Designing a nanobody against an Aspergillus ABM domain-containing protein

A lone tyrosine, the only one in the sequence shown, sits on a helix of our target, an ABM domain-containing protein from Aspergillus. It offers a binder both a ring to lean on and a hydroxyl to hydrogen bond with.

The target reads: MAEIHLIATLRPAPGKAAEVHPSHFLPRFALRRSLFTDLQLRQILCETAENVEQLEPSCLTFLLTECRRPDDTIEFKVIERWASQEALEQHQHKSWLRTMYTAFDERDLLAGPEEIEMLKVISGFTTR

The starting nanobody reads: QVQLQESGGGLVQAGGSLRLSCAASGSDVRVLRMGWYRQAPGKEREFVATIISIFFAKYADSVKGRFTISRDNAKNTVYLQMNSLKPEDTAVYYCAVKGRRREDGGESTYYWGQGTQVTVSS

Predicted complex (target, then binder):
């Protein structure tokens, strides 16, 4: 079976003037709104990465990374390697992924849609 | 503001297929959720399908397994592939996109297209 390589790019929406505090994504404590959409997005992505690490053994690599763009905004990239197409498809149906996308939409956390780039490996290695 | 233009409607025999397209344009086209609704004569507008990411879509029960929603983020375009069409799918199909929340904390605005007619004859 061929491994699947992809990069997901997520760009935080601009902060909202009506938000009061940074918050984390726990139901009983999620009554506050935040001016820092990048912090909220980071928290949710970290929670997703933890679930993938603990519960999806067919995910071979899941690296949440960030970079600063020339316009001084933060961009997140998730570098992913899956054991097979079937593994990636099973991931897409996980409840925590549905929860993640619902939060992005309800909280208006993204500046635009998530970008997914499927990659064909030409050369290189992952582990020595 | 966001402008939406639907295309791809028409007349088709029952069991046939059509593909609808909706291109979004405007100065504020950074939309997360795009979707399709339909309105048959004498009925209220009803939900058909929505897509939040290329991996996450939801469908009305009446179209599951027959319709597929997809998106091309580079073109800001959403598609609805309609297979195994039935006379009861006859309706005007509307594209909808959810805009960003307003800076004052108000609710997001939905933008609607003009609609495209789909007619399925038996």
């Amino acid at each position: 079976m061929a491994e699947i390589h992809l990069i997901a790019t997520l760009r935080p929406a601009p902060g909202k003037a009506a938000e009061v505090h940074p918050s984390h994504f726990l139901p009983r404590f999620a009554l506050r709104r935040s001016l820092f959409t990048d912090l909220q997005l980071r928290q949710i992505l970290c929670e997703t990465a933890e679930n993938v690490e603990q519960l999806e053994p067919s995910c071979l690599t899941f690296l949440l990374t960030e970079c600063r763009r020339p316009d001084d905004t933060i961009e997140f990239k998730v570098i992913e390697r899956w054991a097979s197409q079937e593994a990636l498809e099973q991931h897409q149906h996980k409840s925590w992924l549905r929860t993640m996308y619902t939060a992005f939409d309800e909280r208006d956390l993204l500046a635009g849609p998530e970008e997914i780039e499927m990659l064909k490996v030409i050369s290189g290695f992952t582990t020595r | 503001q966001v402008q939406l233009q639907e295309s791809g409607g028409g007349l088709v025999q029952a069991g046939g297929s059509l593909r609808l397209s909706c291109a979004a344009s405007g100065s504020d086209v950074r939309v997360l959720r795009m979707g399709w609704y339909r309105q048959a004569p004498g009925k209220e507008r009803e939900f058909v399908a929505t897509i939040i990411s290329i991996f996450f879509a939801k469908y009305a029960d009446s179209v599951k397994g027959r319709f597929t929603i997809s998106r091309d983020n580079a073109k800001n375009t959403v598609y609805l592939q309609m297979n195994s069409l039935k006379p009861e799918d006859t309706a005007v199909y509307y594209c909808a996109v959810k805009g960003r929340r307003r800076e004052d904390g108000g609710e997001s605005t939905y933008y609607w297209g003009q609609g495209t007619q789909v007619t399925v004859s038996s």

Numbering runs sequentially along each chain, not by an antibody scheme. The tyrosine is target Y101, and its helix also carries R98 and D105, then leads through a loop (D108 to E114) into a strand (E115 and I116). Every structure and outcome here is a model's prediction, not a measurement. Each trial alters the template, meaning the best design so far.

Binder R100, in CDR3, only grazes target P14 and D108. What does reversing its charge with R100D do? It is expected to hurt, and the model can no longer place the binder reliably. Repulsion from target D108 is a plausible cause.

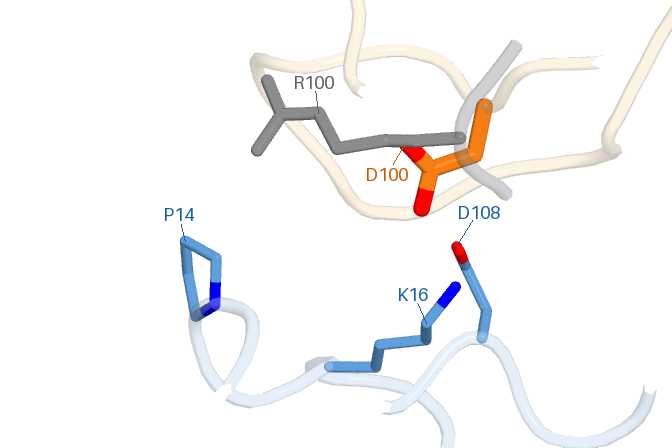
R100D laid onto the earlier pose, with the old side chain gray, the new one orange, and target P14, K16 and D108 blue. Here and below, any dashes link polar atoms that lie close in one sampled model; some don't hold up in repeat predictions, and the text doesn't count them.

Binder L32, in CDR1, rests against target F104 and D105, and binder F55, in CDR2, against target Q92 and I116. How do L32H and F55D fare together? The calculation disfavors them and finds no dependable pose. Both remove hydrophobic surface, which may matter, but we cannot divide the blame.

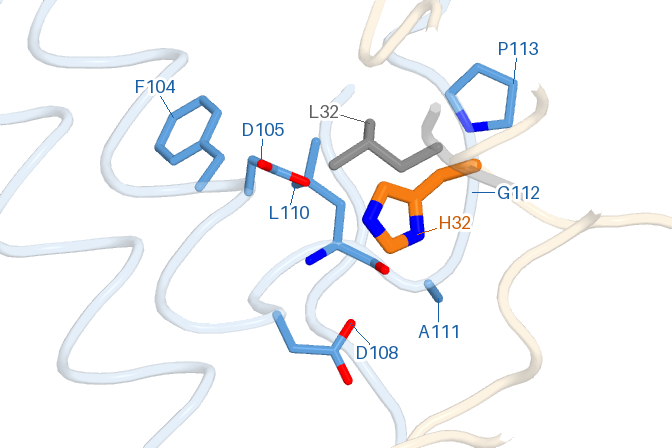
L32H near target F104, D105, D108 and L110.

What about A57T, at a CDR2 position with no lasting target contact? By the model, this design is far more likely to bind, and it becomes the template. The threonine merely brushes target R98, but binder S53 gains a hydrogen bond to target Y101 and binder F55 reaches target L88. Perhaps the branched side chain steadies CDR2 and so positions its neighbours.

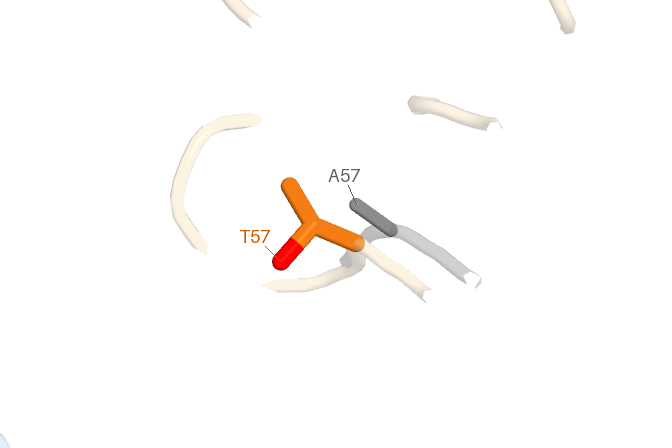
A57T, with no target residue close enough to draw.

Binder I52, in CDR2, lies against target Y101, while binder E107, in CDR3, has no regular partner. What follows from I52M with E107R? The pair is expected to help, and both are carried forward. M52 meets target D105, and R107 skims target D108. The binder shifts: its S53 trades target Y101 for E114, and its L32 leaves target F104 and D105. A more flexible side chain at 52 and a positive charge near an acidic surface could each contribute.

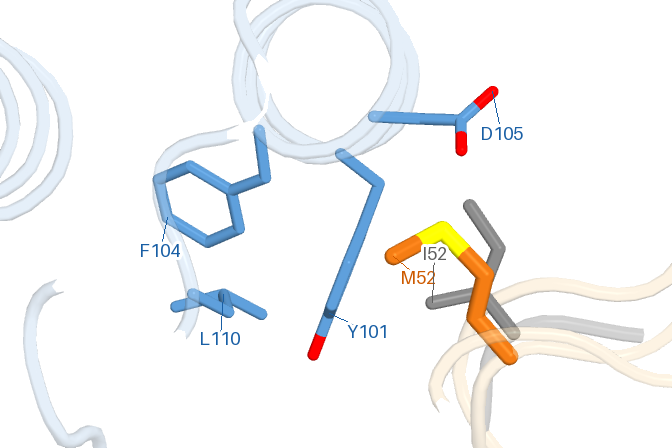
I52M beside target Y101, F104, D105 and L110.

With binder M52 now against target D105, what happens if M52I restores isoleucine while R107 stays? The reversal is disfavored, so methionine remains. Isoleucine touches both target Y101 and D105, but the pose moves and binder S53 swings from target E114 back to Y101. This isolates a benefit of methionine, whose unbranched chain may let CDR2 seat better.

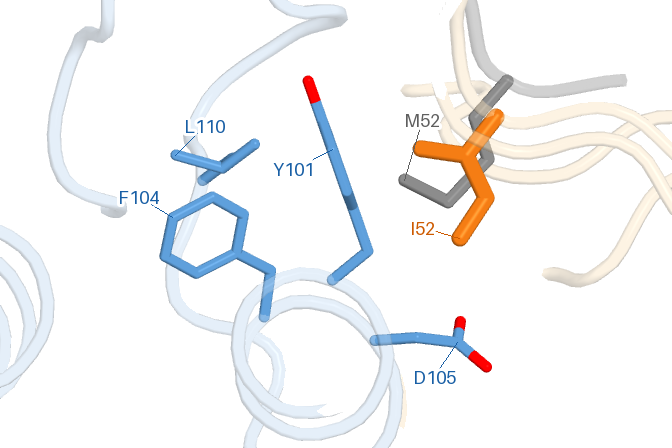
M52I beside target Y101, F104, D105 and L110.

Neither binder D28, in CDR1, nor binder Y110, in CDR3, keeps a contact with the target. What should we expect from D28S with Y110E? The calculation strongly favors them, and both enter the template. The new residues also stay clear of the target, yet binder M52 gains target Y101, and target R98 acquires packing from binder F56 and a hydrogen bond from the backbone of binder T57. The effect looks indirect, and the contacts do not reveal which substitution causes it.

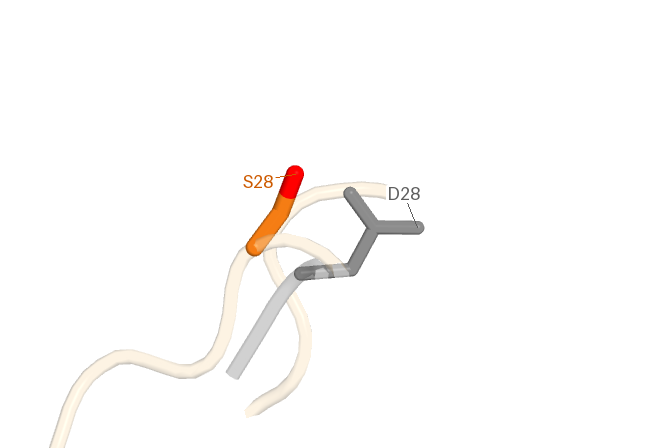
D28S, with no target residue near enough to show.

Binder R30, in CDR1, lies on target G112, and binder S108, in CDR3, hydrogen bonds to target D108 through backbone and side chain. How does R30N with S108F turn out? It is expected to hurt badly. N30 only skims target A111 to P113, F108 holds no contact, and binder R100 loses its salt bridge to target D108 and its bond to the backbone of target L110. The pair seems to loosen the hold on this loop.

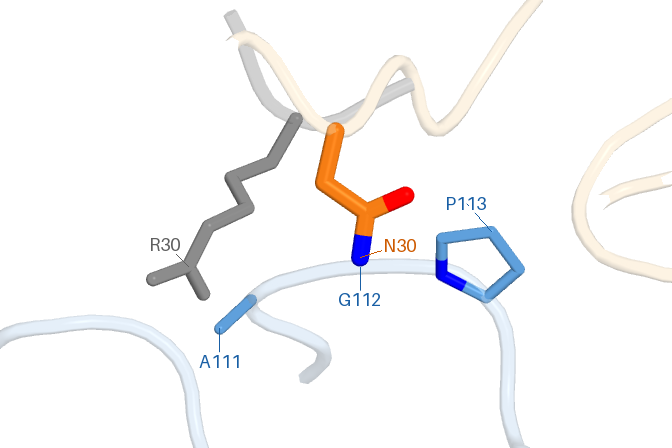
R30N next to target A111, G112 and P113.

Binder R107 makes only glancing contact with target D108. Does R107Y make a difference? By the model, binding becomes less likely. The tyrosine finds no steady partner and the pose shifts. Binder R30 gains a salt bridge to target E115, but binder K98 loses its salt bridge and hydrogen bond to target D105. The arginine's charge may help orient CDR3 without close contact.

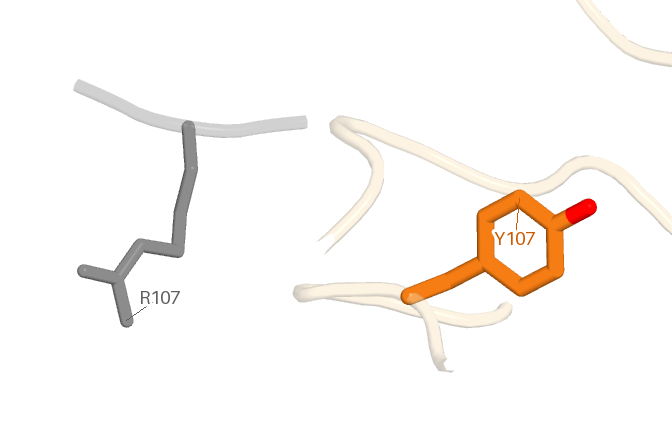
R107Y, with the old binder laid onto the new pose and no target residue within drawing range.

In the template, binder L32 sits against target L110 and G112. What if L32E puts a carboxylate there? This is strongly disfavored. E32 touches target G112 and P113 but leaves L110. Although binder R33 gains a salt bridge to target D108, it stops packing against D105, and binder T57 loses its bond to target R98. A charge probably suits this nonpolar stretch poorly.

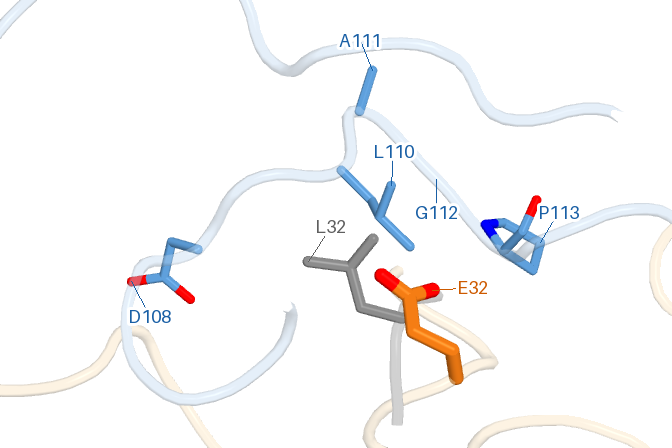
L32E among target D108, L110, G112 and P113.

Binder S53 hydrogen bonds to target Y101 and E114, and binder F55 nestles among target L88, Q92, Y101 and I116. Where do S53L and F55L take us? They are expected to hurt. L53 scarcely reaches target E114, and L55 has no stable contact. Leucine offers neither a hydroxyl nor a broad ring, and either loss could be responsible.

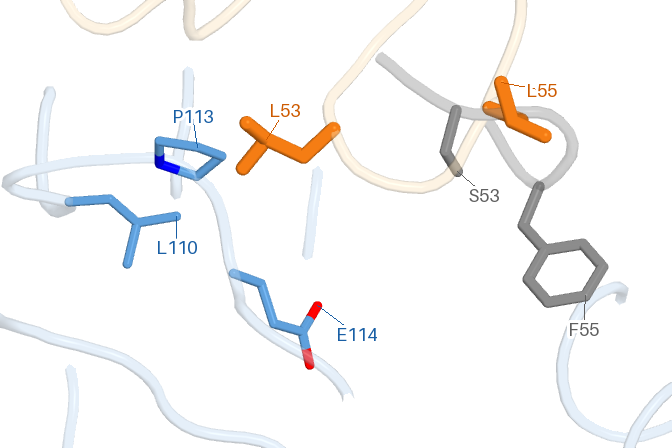
F55L and S53L, with the old binder laid onto the new pose, near target L110, P113 and E114.

Binder V31, in CDR1, just brushes target P113. What happens when V31G accompanies S53N, which replaces the serine bonded to target Y101 and E114? The design is far less likely to bind, by the model, and no trustworthy pose emerges. Glycine may slacken CDR1, or asparagine may be too large for the serine's place.

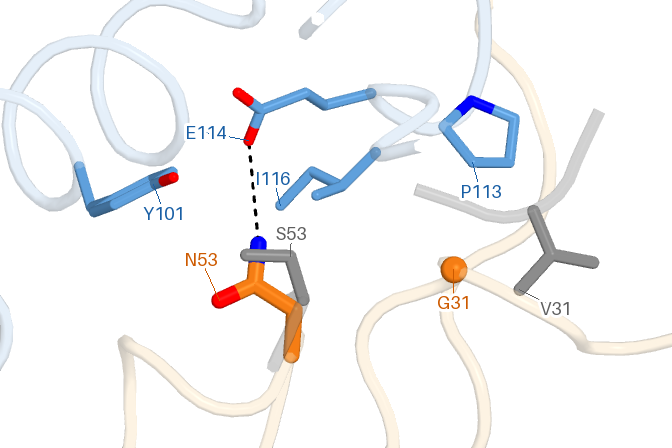
S53N and V31G with target Y101, P113, E114 and I116.

Consider binder F55 again, among target L88, Q92, Y101 and I116, along with binder D104, a CDR3 residue without steady contact. What do F55H and D104E do? The prediction is essentially unchanged, and the template stays. H55 gives up target L88, keeps the other partners and hydrogen bonds to Q92, as does the backbone of binder I54. A flat ring may be what this pocket needs, with polar bonds offsetting lost packing.

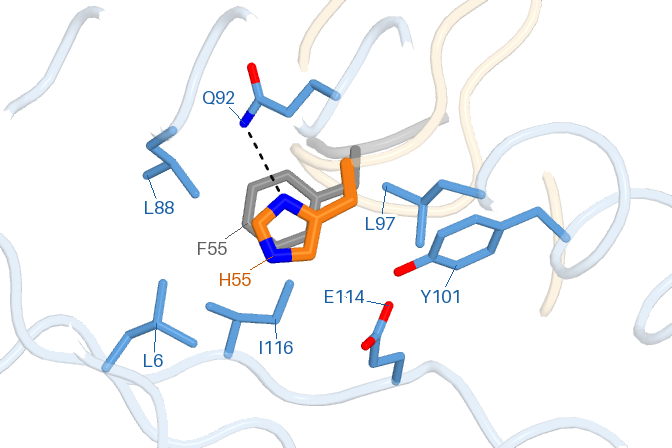
F55H among target L88, Q92, Y101 and I116.

Binder R33, in CDR1, presses against target D105 and forms a salt bridge with it, while binder G105, in CDR3, grazes target P14 and K16. How do R33Y and G105N fare? The calculation heavily disfavors them. Y33 still touches target D105 and N105 settles on target P14, but the salt bridge is gone, and binder M52 and F56 lose target D105 and R98 respectively. The missing charge is a likely cause, though this trial does not isolate it.

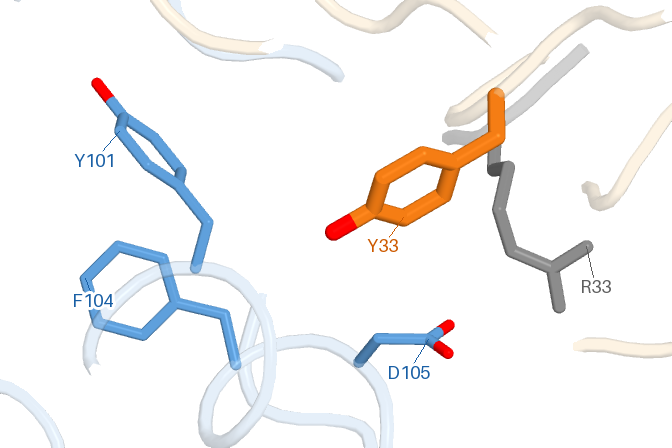
R33Y facing target Y101, F104 and D105.

Binder F56, in CDR2, lies along target R98 and Y101, and binder S108 bonds to target D108. What comes of the conservative pair F56Y and S108T? It is expected to hurt. Y56 extends its contacts to target T102 and D105, but T108 lets go of target D108. Those lost hydrogen bonds may outweigh the added packing.

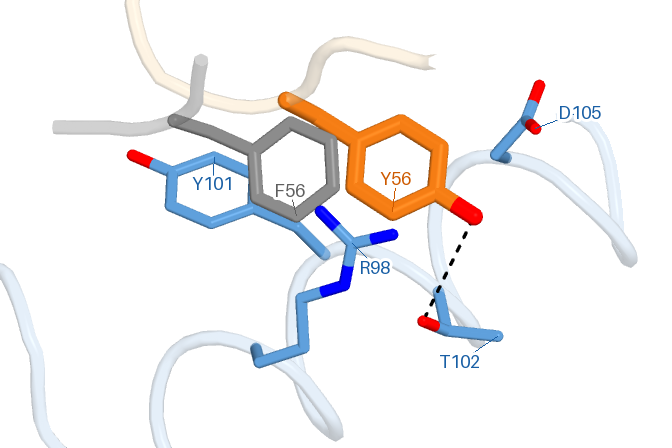
F56Y alongside target R98, Y101, T102 and D105.

What about L32F, which keeps the residue against target L110 and G112 hydrophobic but enlarges it? By the model, binding is much less likely. F32 retains both partners and adds target P113, but the binder moves. Despite new salt bridges to target D108 and E115, binder K98 loses its bonds to target D105. Taken with L32E, this suggests that both size and polarity matter here.

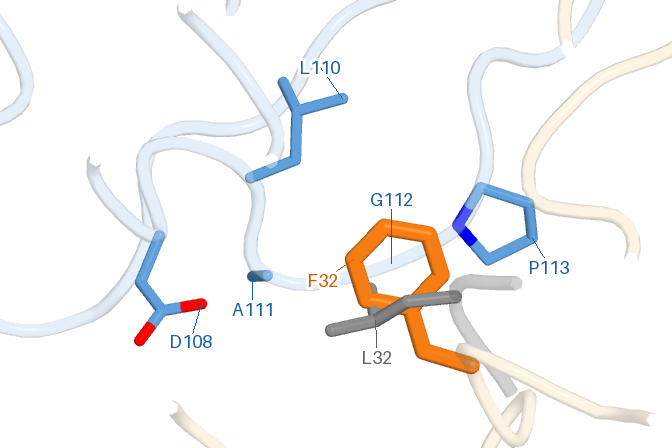
L32F near target D108, L110, G112 and P113.

Binder R100 now forms a salt bridge with target D108, bonds to the backbone of target D108 and L110, and leans on A111. What does R100Y do, together with D104L at a position lacking steady contact? The pair is disfavored. Y100 rests on target P14 and A111 without those polar bonds, L104 finds no partner, and binder S108 loses its backbone bond to target D108. A ring probably cannot replace arginine's charge and multiple hydrogen bond donors.

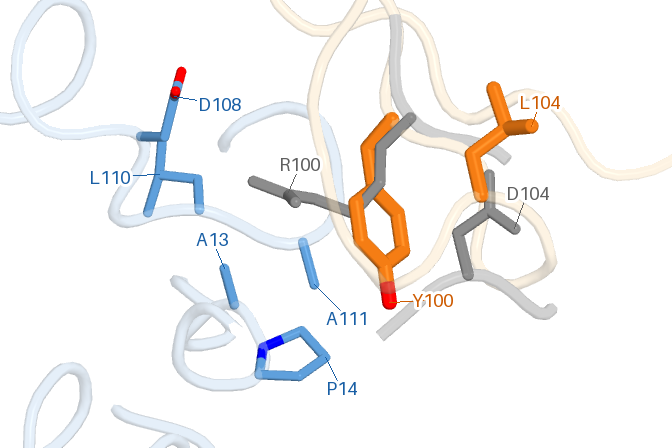
R100Y and D104L with target P14, D108, L110 and A111.

Suppose R33D reverses the charge paired with target D105, while F55L removes the ring lying among target L88, Q92, Y101 and I116. What then? This is expected to hurt greatly, and the model cannot settle on a pose. Repulsion from target D105 and a poorly filled pocket could both contribute.

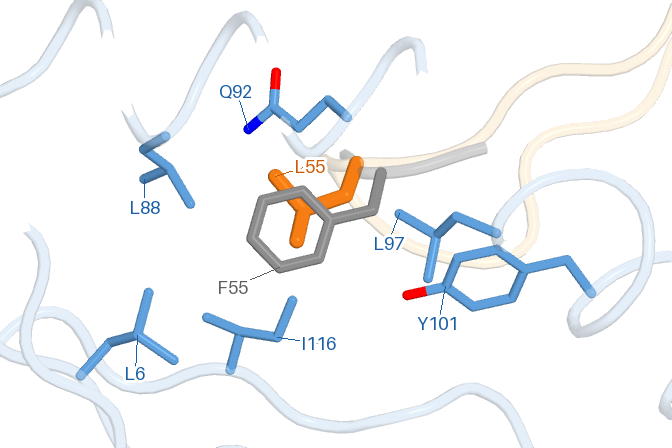
F55L among target L88, Q92, Y101 and I116.

The best design overall is the template carrying D28S, I52M, A57T, E107R and Y110E. By the model, it is far more likely to bind than the start, and its interface is predicted with confidence.

Its sequence is: QVQLQESGGGLVQAGGSLRLSCAASGSSVRVLRMGWYRQAPGKEREFVATIMSIFFTKYADSVKGRFTISRDNAKNTVYLQMNSLKPEDTAVYYCAVKGRRREDGGRSTEYWGQGTQVTVSS

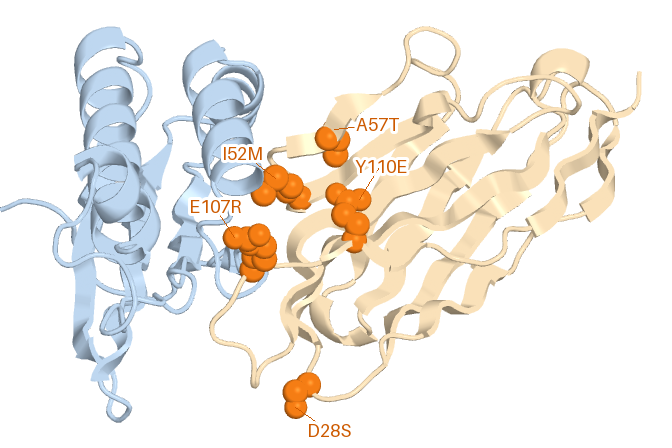
The whole final complex, with the target pale blue, the binder pale orange, and side chains that differ from the start as orange spheres.

So what does this target want? In CDR2, the predictions favor a flat ring at binder 55, among target L88, Q92, Y101 and I116, and a small hydrogen bonding serine at 53, between target Y101 and E114. They also favor methionine at 52 against target Y101 and D105, and threonine at 57 beside target R98, with binder F56 lying along that helix. The target's aspartates are best met by positive charge: binder R33 and K98 at D105, and binder R100, assisted by serine at binder 108, at D108. Binder 32 is best left a leucine, against target L110 and G112.

The predictions argue against acids at binder 32 and 100, and against aromatic replacements at 32 and 107. Designs that give up binder R33, S53 or S108 are also disfavored, though those changes always come paired with others. Above all, added contacts seem a poor trade when they cost the existing bonds to target D105 and D108.